# A minibinder against a Pseudomonadota RNA-binding protein

The starting design was an 84-residue helical minibinder, modelled with its first two helices lying against a patch of helices and loops on its target, an RNA-binding protein from Pseudomonadota.

Target sequence, possibly one domain of the protein: MKPFALDPSMTTATGTFYPTGHVFALFANEEAARSAGQALQAQGRDDVAHATPPMILEHVVRTLGNADAPLPSVGAEGVIVRRIAQLASDGAHGLLLRATDSDAPETLRDLLQPLGPLAAFYYRRLVIEELVSAPAGPAR

Starting binder: MSKKSREKRIENFIKILLELYKKGRITKKQGVGLLSFLEEEEIKDLKDLLKKNKKYFRELKEAFGKVSKKLNKYFDEVEKEINQ

The two are predicted to dock like this:
């Protein structure tokens, strides 16, 4: 796996995290994320990036704007960024993997679900598909 | 999530936030932005942490306490509770 790095193609015009053509999946801890990444690579997914909680938090804040700016966009991408930040604050690790135009959302879900992610988001041009939802968690 | 797990989670978040700030990876304003994602229960958990750990209280207040009146008031309320 390679370290996570955000580039300009991974943000909207307003600066919100939106890595089109990628799946971002959250795992409970480092071991879970590393095991999932190795399994994905063994299945031919060769462009997997690993994000630690500090990396997620640092990069998320860069895409949300700054300071006197309002809270993140109320669109789906902004709501999802807030959820990603909440998971990272709880110690979750992220994996970013590329998806091709031939990948159906159902195929990606079947690939990811056995790996045990807390959540997985497939960023498509016009819609974000939530491939895996964490079960309703304990009280927060 | 148990009370002990929530306490550990909020402590880990604050440690990461302070480390990022101290290393110059985020600004004061960006740190306030991350704090703004805390929900009401997490703000209560944060208060409990700060009452138990005066080093975190001092460091967090010095880093972010004057960025907004809302945060300054929050830290003043915590300080009153510590001194009682």
């Amino acid at each position: 796996m390679k370290p996570f790095a955000l580039d300009p193609s991974m943000t909207t015009a307003t600066g919100t995290f939106y890595p089109t053509g990628h799946v971002f999946a959250l795992f409970a801890n480092e071991e879970a994320a590393r095991s999932a990444g190795q399994a994905l690579q063994a299945q031919g997914r060769d462009d997997v990036a690993h994000a630690t909680p500090p990396m997620i938090l640092e990069h998320v804040v860069r895409t949300l704007g700054n300071a006197d700016a309002p809270l993140p966009s109320v669109g789906a991408e902004g709501v999802i960024v807030r959820r990603i930040a909440q998971l990272a604050s709880d110690g979750a690790h992220g994996l970013l993997l590329r998806a091709t135009d031939s990948d159906a959302p159902e195929t990606l879900r079947d690939l990811l679900q056995p790996l045990g992610p807390l959540a997985a988001f497939y960023y498509r041009r016009l819609v974000i598909e939530e491939l895996v939802s964490a079960p309703a968690g304990p009280a927060r | 999530m148990s009370k002990k797990s929530r306490e550990k989670r909020i402590e880990n978040f604050i440690k990461i936030l302070l480390e990022l700030y101290k290393k110059g990876r985020i600004t004061k304003k960006q740190g306030v932005g991350l704090l703004s994602f805390l929900e009401e229960e997490e703000i209560k958990d944060l208060k409990d942490l700060l009452k138990k750990n005066k080093k975190y209280f001092r460091e967090l207040k010095e880093a972010f306490g004057k960025v907004s009146k809302k945060l300054n008031k929050y830290f003043d309320e915590v300080e009153k509770e510590i001194n009682q």

On binder helix 1, R9, F13 and I16 met target D90, S89 and the P54/L57 pair, respectively. On helix 2, K29 lay against target A67, Q30 and L34 against target V61, and F37 among target L64, P72, R82 and A85. The binder's loops supplied salt bridges, from R25 to target E58 and from E39 to target R82.

All structures and outcomes here came from a model's predictions, not from measurements. Each mutant carried replacements in the binder and was compared with the baseline, the best design up to that point.

## Helix 2 and the center of the interface

S5A+F37M was computed to be strongly favorable. Position 5, on helix 1, had no stable contact before or after. M37 kept the phenylalanine's contact with target A85, reached target V61 and L71, and made a backbone hydrogen bond with target R82. Binder R9 and N12 also gained contacts around target S89, while F13 lost its own there. Flexible methionine may have fitted this nonpolar patch better than a rigid ring, although the two replacements were not separated. This mutant became the baseline.

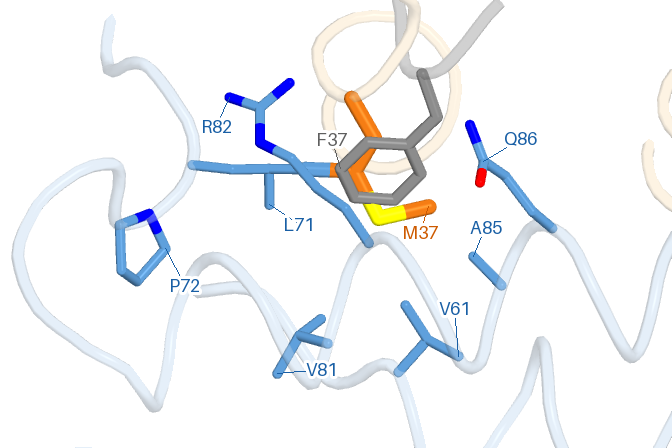
F37M among target V61, L71, R82 and A85, with the old side chain gray, the new one orange and target residues blue. The close-ups each come from a single predicted structure, whose polar contacts are dashed; the text counts only contacts that most of the models share.

G33D+M37F was far less likely to bind, by the model. On helix 2, G33 had only grazed target L71, while M37 had rested against it; the mutant could not be placed reliably. Putting a carboxylate beside a nonpolar surface may have added to the cost of losing methionine.

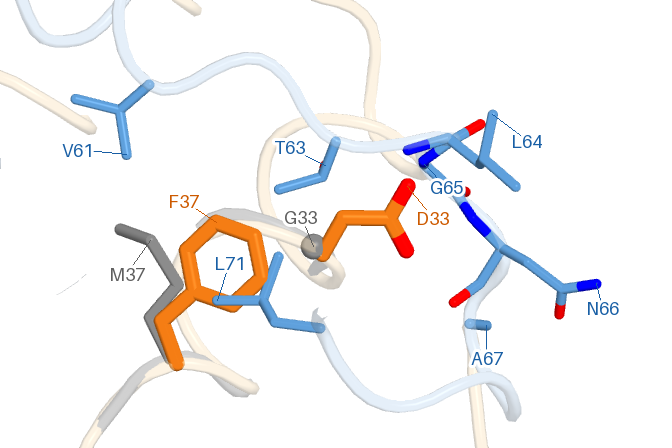
M37F and G33D, laid onto the earlier pose, near target V61, L64 and L71.

G33S+E42M was computed to be very unfavorable. S33 made only glancing contact with target L64 and G65. On helix 3, E42 had hydrogen-bonded to target Q86, whereas M42 merely brushed target S89. Binder R9 lost its contacts with target Q86 and S89, and N12 its bond to the S89 backbone, suggesting that a group of polar interactions had loosened together.

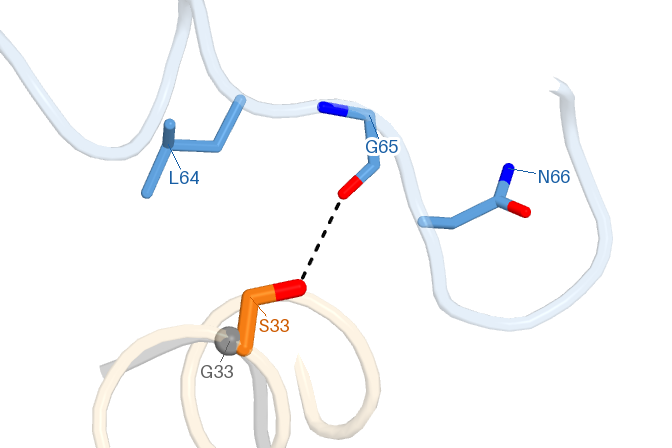
G33S near target L64, G65 and N66, with the old binder laid onto the new pose.

## The face of helix 1

With R9L+I16F, the model made binding much less likely. R9 had formed a salt bridge with target D90, and I16 had fitted against target P54 and L57. No dependable pose emerged. Leucine cannot pair with an acid, and phenylalanine may have been too bulky at position 16; either could have been responsible.

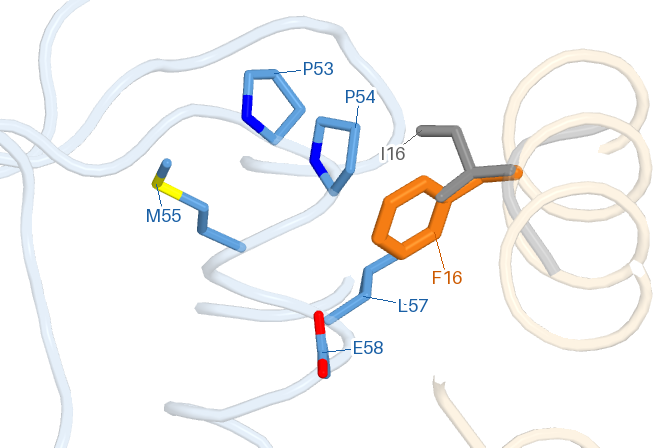
I16F, laid onto the earlier pose, beside target P54, L57 and E58.

F13M+K44E came out as favorable in the computation. F13 had leaned on target L57, but M13 lay against target S89. Position 44, on helix 3, had no lasting contact in either form. In the loop after helix 1, I26 gained contact with target E58, and R25 a backbone hydrogen bond to target R62, though this brought like charges close. Methionine may have let the helix settle better, but the charge reversal could also have contributed. Both replacements were carried forward.

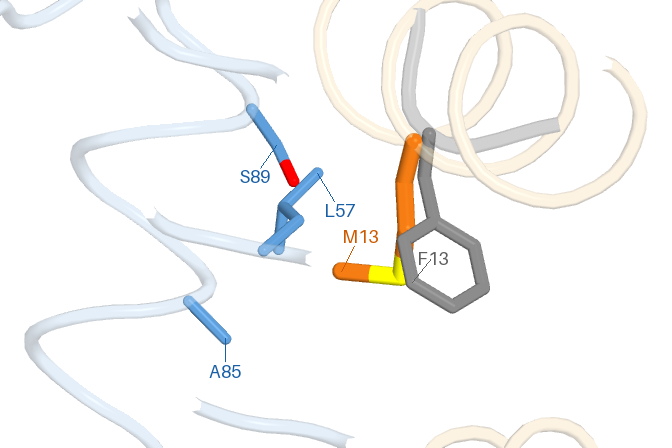
F13M with target L57, A85 and S89.

M1E+M13T left the design far less likely to bind, by the model. The terminal M1 had skimmed target D90, so E1 put one acid near another. T13 exchanged methionine's packing against target S89 for a hydrogen bond. That bond apparently did not make up for the repulsion, the shorter side chain or threonine's weaker preference for helices.

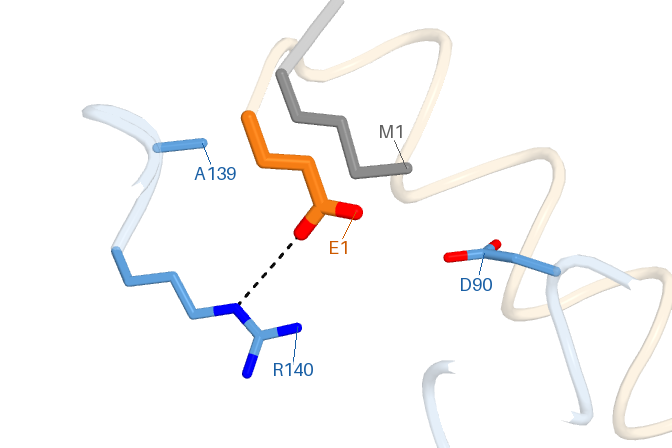
M1E near target D90, A139 and R140.

## The polar and charged contacts

For Q30F+E39D, the computed effect was strongly unfavorable. Q30, on helix 2, had lain along target V61, R62 and G65, and loop residue E39 had paired with target R82. The mutant's position was uncertain. Aspartate keeps the charge but is one carbon shorter, so it may have fallen short of the arginine, while the ring may have crowded the target loop.

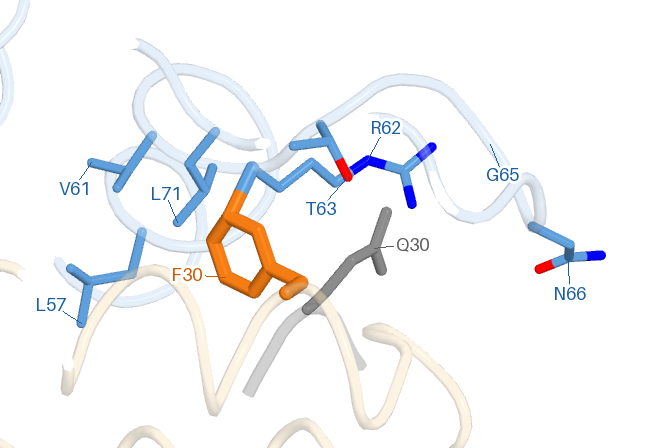
Q30F beside target V61, R62 and G65.

The model rated R9Y+E39S much less likely to bind. Y9 still covered target Q86 and D90 and also met S89, but the salt bridge to D90 was gone. S39 scarcely reached target R82, and binder E42 lost its hydrogen bond to target Q86. Surface contact seemed a poor substitute for paired charges.

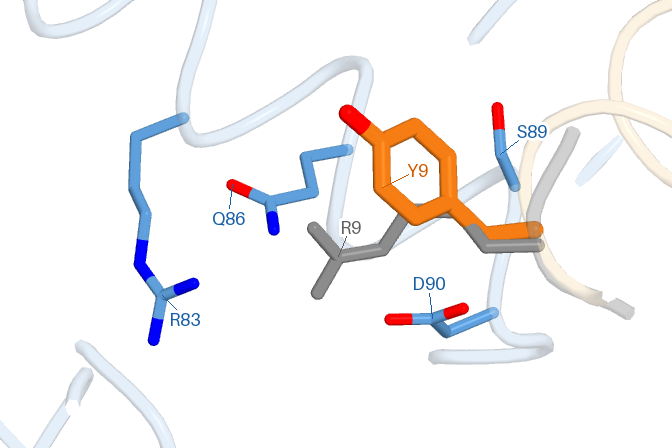
R9Y with target R83, Q86, S89 and D90.

R9K+E42D was computed to be highly unfavorable, although it preserved both charges. R9 had bridged to target D90 and E42 had bonded to target Q86; with lysine and aspartate, no convincing arrangement was found. The reach of glutamate, or the flat, hydrogen-bonding guanidinium group of arginine, probably mattered beyond charge alone.

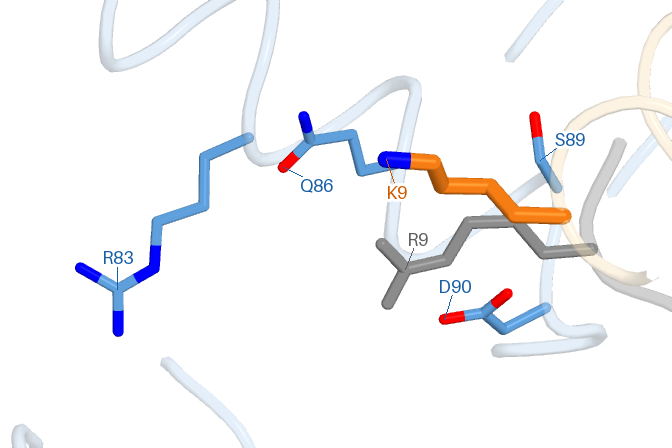
R9K near target R83, Q86 and D90.

Binding became far less likely with R9Y+I16T, by the model. Y9 rested on target Q86 and S89 but no longer engaged D90. T16 retained isoleucine's neighbors, target P54 and L57, while offering them a smaller, more polar surface. Both the missing salt bridge and weaker nonpolar contact were plausible causes.

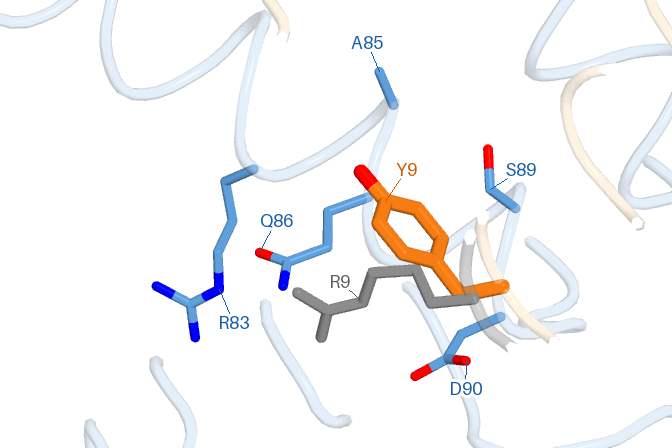
R9Y beside target A85, Q86, S89 and D90.

R9K+R25K proved very unfavorable in the computation. The arginines had formed salt bridges with target D90 and E58, respectively, and the double-lysine mutant could not be positioned with confidence. This again suggested that positive charge was not enough, without showing which arginine mattered more.

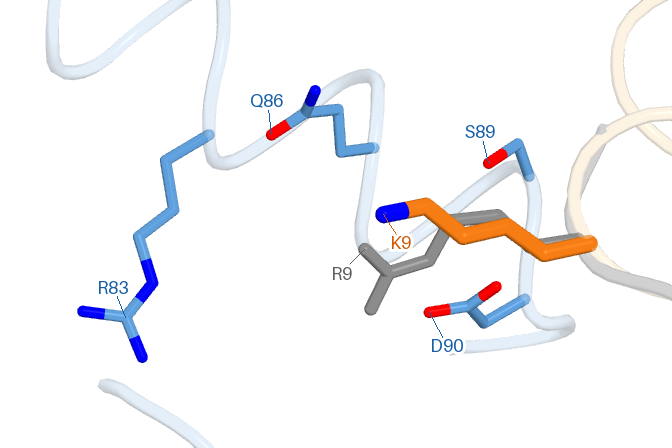
R9K among target R83, Q86, S89 and D90.

## Along the target's L57 to P70 stretch

L20Y+G33V was much less likely to bind, according to the model. L20, on helix 1, had sat against target L57 and E58, while G33 had lightly touched target L64. No reliable pose remained to inspect, but both replacements added bulk where the chains ran close, making crowding a reasonable guess.

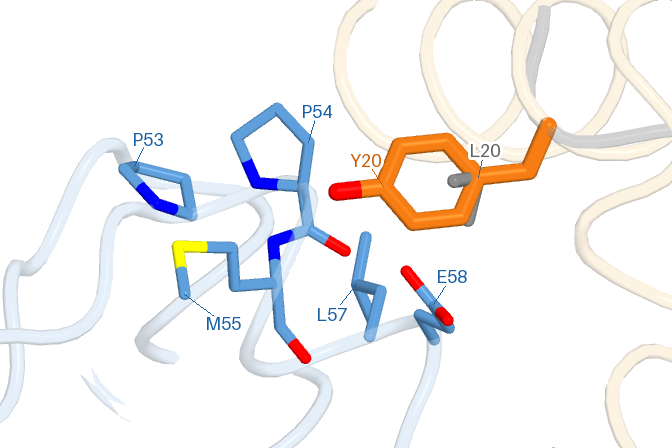
L20Y, laid onto the earlier pose, near target P54, L57 and E58.

The computation found L20M+Q30D strongly unfavorable. M20 kept contact with target L57 and E58. D30 kept target V61, R62 and G65, and even added a hydrogen bond to the G65 backbone. These contacts did not explain the result.

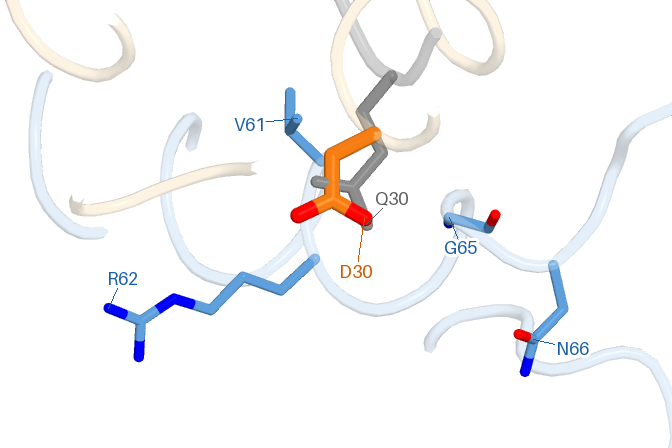
Q30D with target V61, R62, G65 and N66.

V32A+L34I was more likely to bind, by the model. On helix 2, V32 had lacked a stable contact, whereas A32 just reached target A67. I34 kept leucine's contact with target V61 but not with L64. The binder shifted, and its S68 and the backbone of its K69 formed hydrogen bonds with target D68. In exchange, binder L20 left target L57, and R25 lost both its bond and its like-charge approach to target R62. The benefit may have come from this reseating more than from either side chain directly. This mutant became the baseline.

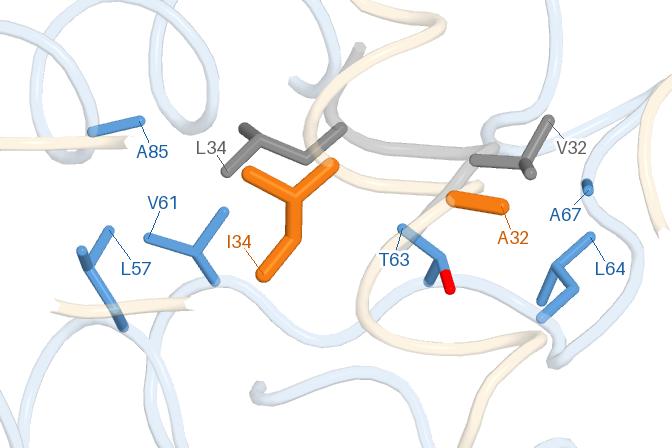
L34I and V32A near target V61, L64 and A67.

I34L+M37L was computed to be unfavorable. Position 34 stayed against target V61, but where M37 had nestled among target V61, P70, L71 and V81, L37 met only L64. The binder moved again, recovering some earlier contacts but losing the hydrogen bonds to target D68. Branched leucine may have lacked methionine's reach, though the reversion at position 34 could also have moved the pose.

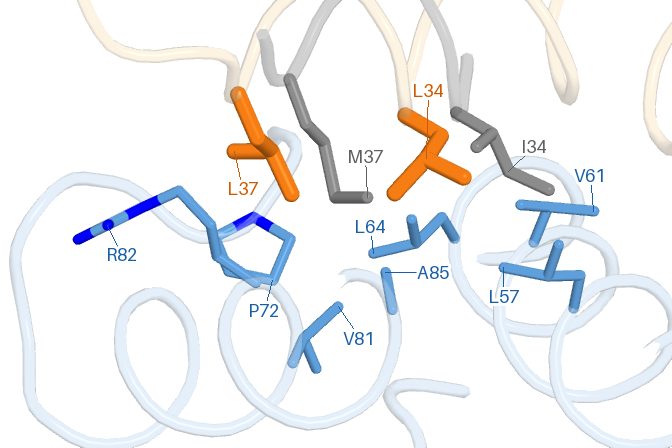
M37L and I34L among target V61, L64, P72 and V81.

## The flanking salt bridges

By the model, R9L+E39D made binding far less likely. R9 and E39 had kept their salt bridges to target D90 and R82 in the shifted baseline, and the mutant had no well-defined placement. Removing the charge from one side chain and shortening the other probably undermined those pairings.

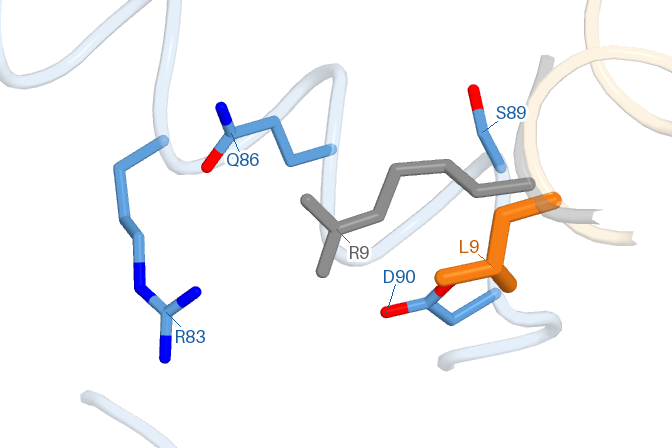
R9L, laid onto the earlier pose, with target R83, Q86, S89 and D90.

R25Y+G33P had a strongly unfavorable computed effect. Loop residue R25 had paired with target E58, and G33 had lain just within reach of target T63, A67 and P70. The model settled on no trustworthy complex. Tyrosine could not supply the salt bridge, and proline, which lacks a backbone NH, may have distorted helix 2.

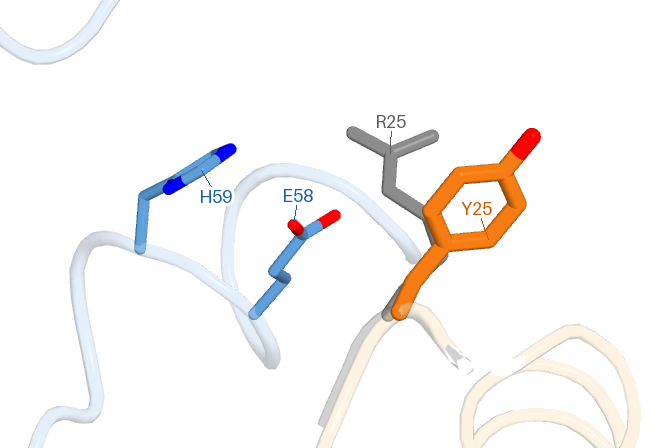
R25Y, laid onto the earlier pose, beside target E58 and H59.

## The whole interface

The best design carried S5A+F13M+V32A+L34I+F37M+K44E. By the model, it was far more likely to bind than the starting design, and its interface was predicted with confidence.

Final binder: MSKKAREKRIENMIKILLELYKKGRITKKQGAGILSMLEEEEIEDLKDLLKKNKKYFRELKEAFGKVSKKLNKYFDEVEKEINQ

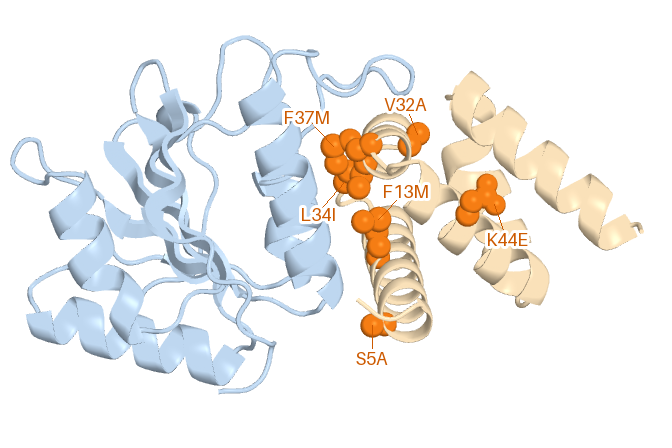
The final complex, with the target pale blue, the binder pale orange and side chains that differ from the start as orange spheres.

The predictions favored a nonpolar center, with a long, flexible methionine at binder position 37 among target V61, P70, L71 and V81, and I34, accompanied by a small A32, against target V61. On helix 1, they favored methionine at 13 against target S89, isoleucine at 16 against target P54 and L57, and leucine at 20 beside target E58.

Around that center, they favored long charged side chains: binder R9 for target D90, R25 for target E58, E39 for target R82 and E42 for target Q86. Hydrogen bonds completed the modelled interface, from binder N12 and S36 to the backbone of target S89 and A67, and from binder S68 and K69 to target D68.

Because replacements came in pairs, each single-position preference remained an inference. Within that limit, the predictions argued against neutralizing or shortening the charged contacts, even by swapping arginine for lysine or glutamate for aspartate. They also disfavored giving up glycine at binder position 33, placing aromatic rings at 16, 20, 30 or 37, and adding an acid at 1 or 30.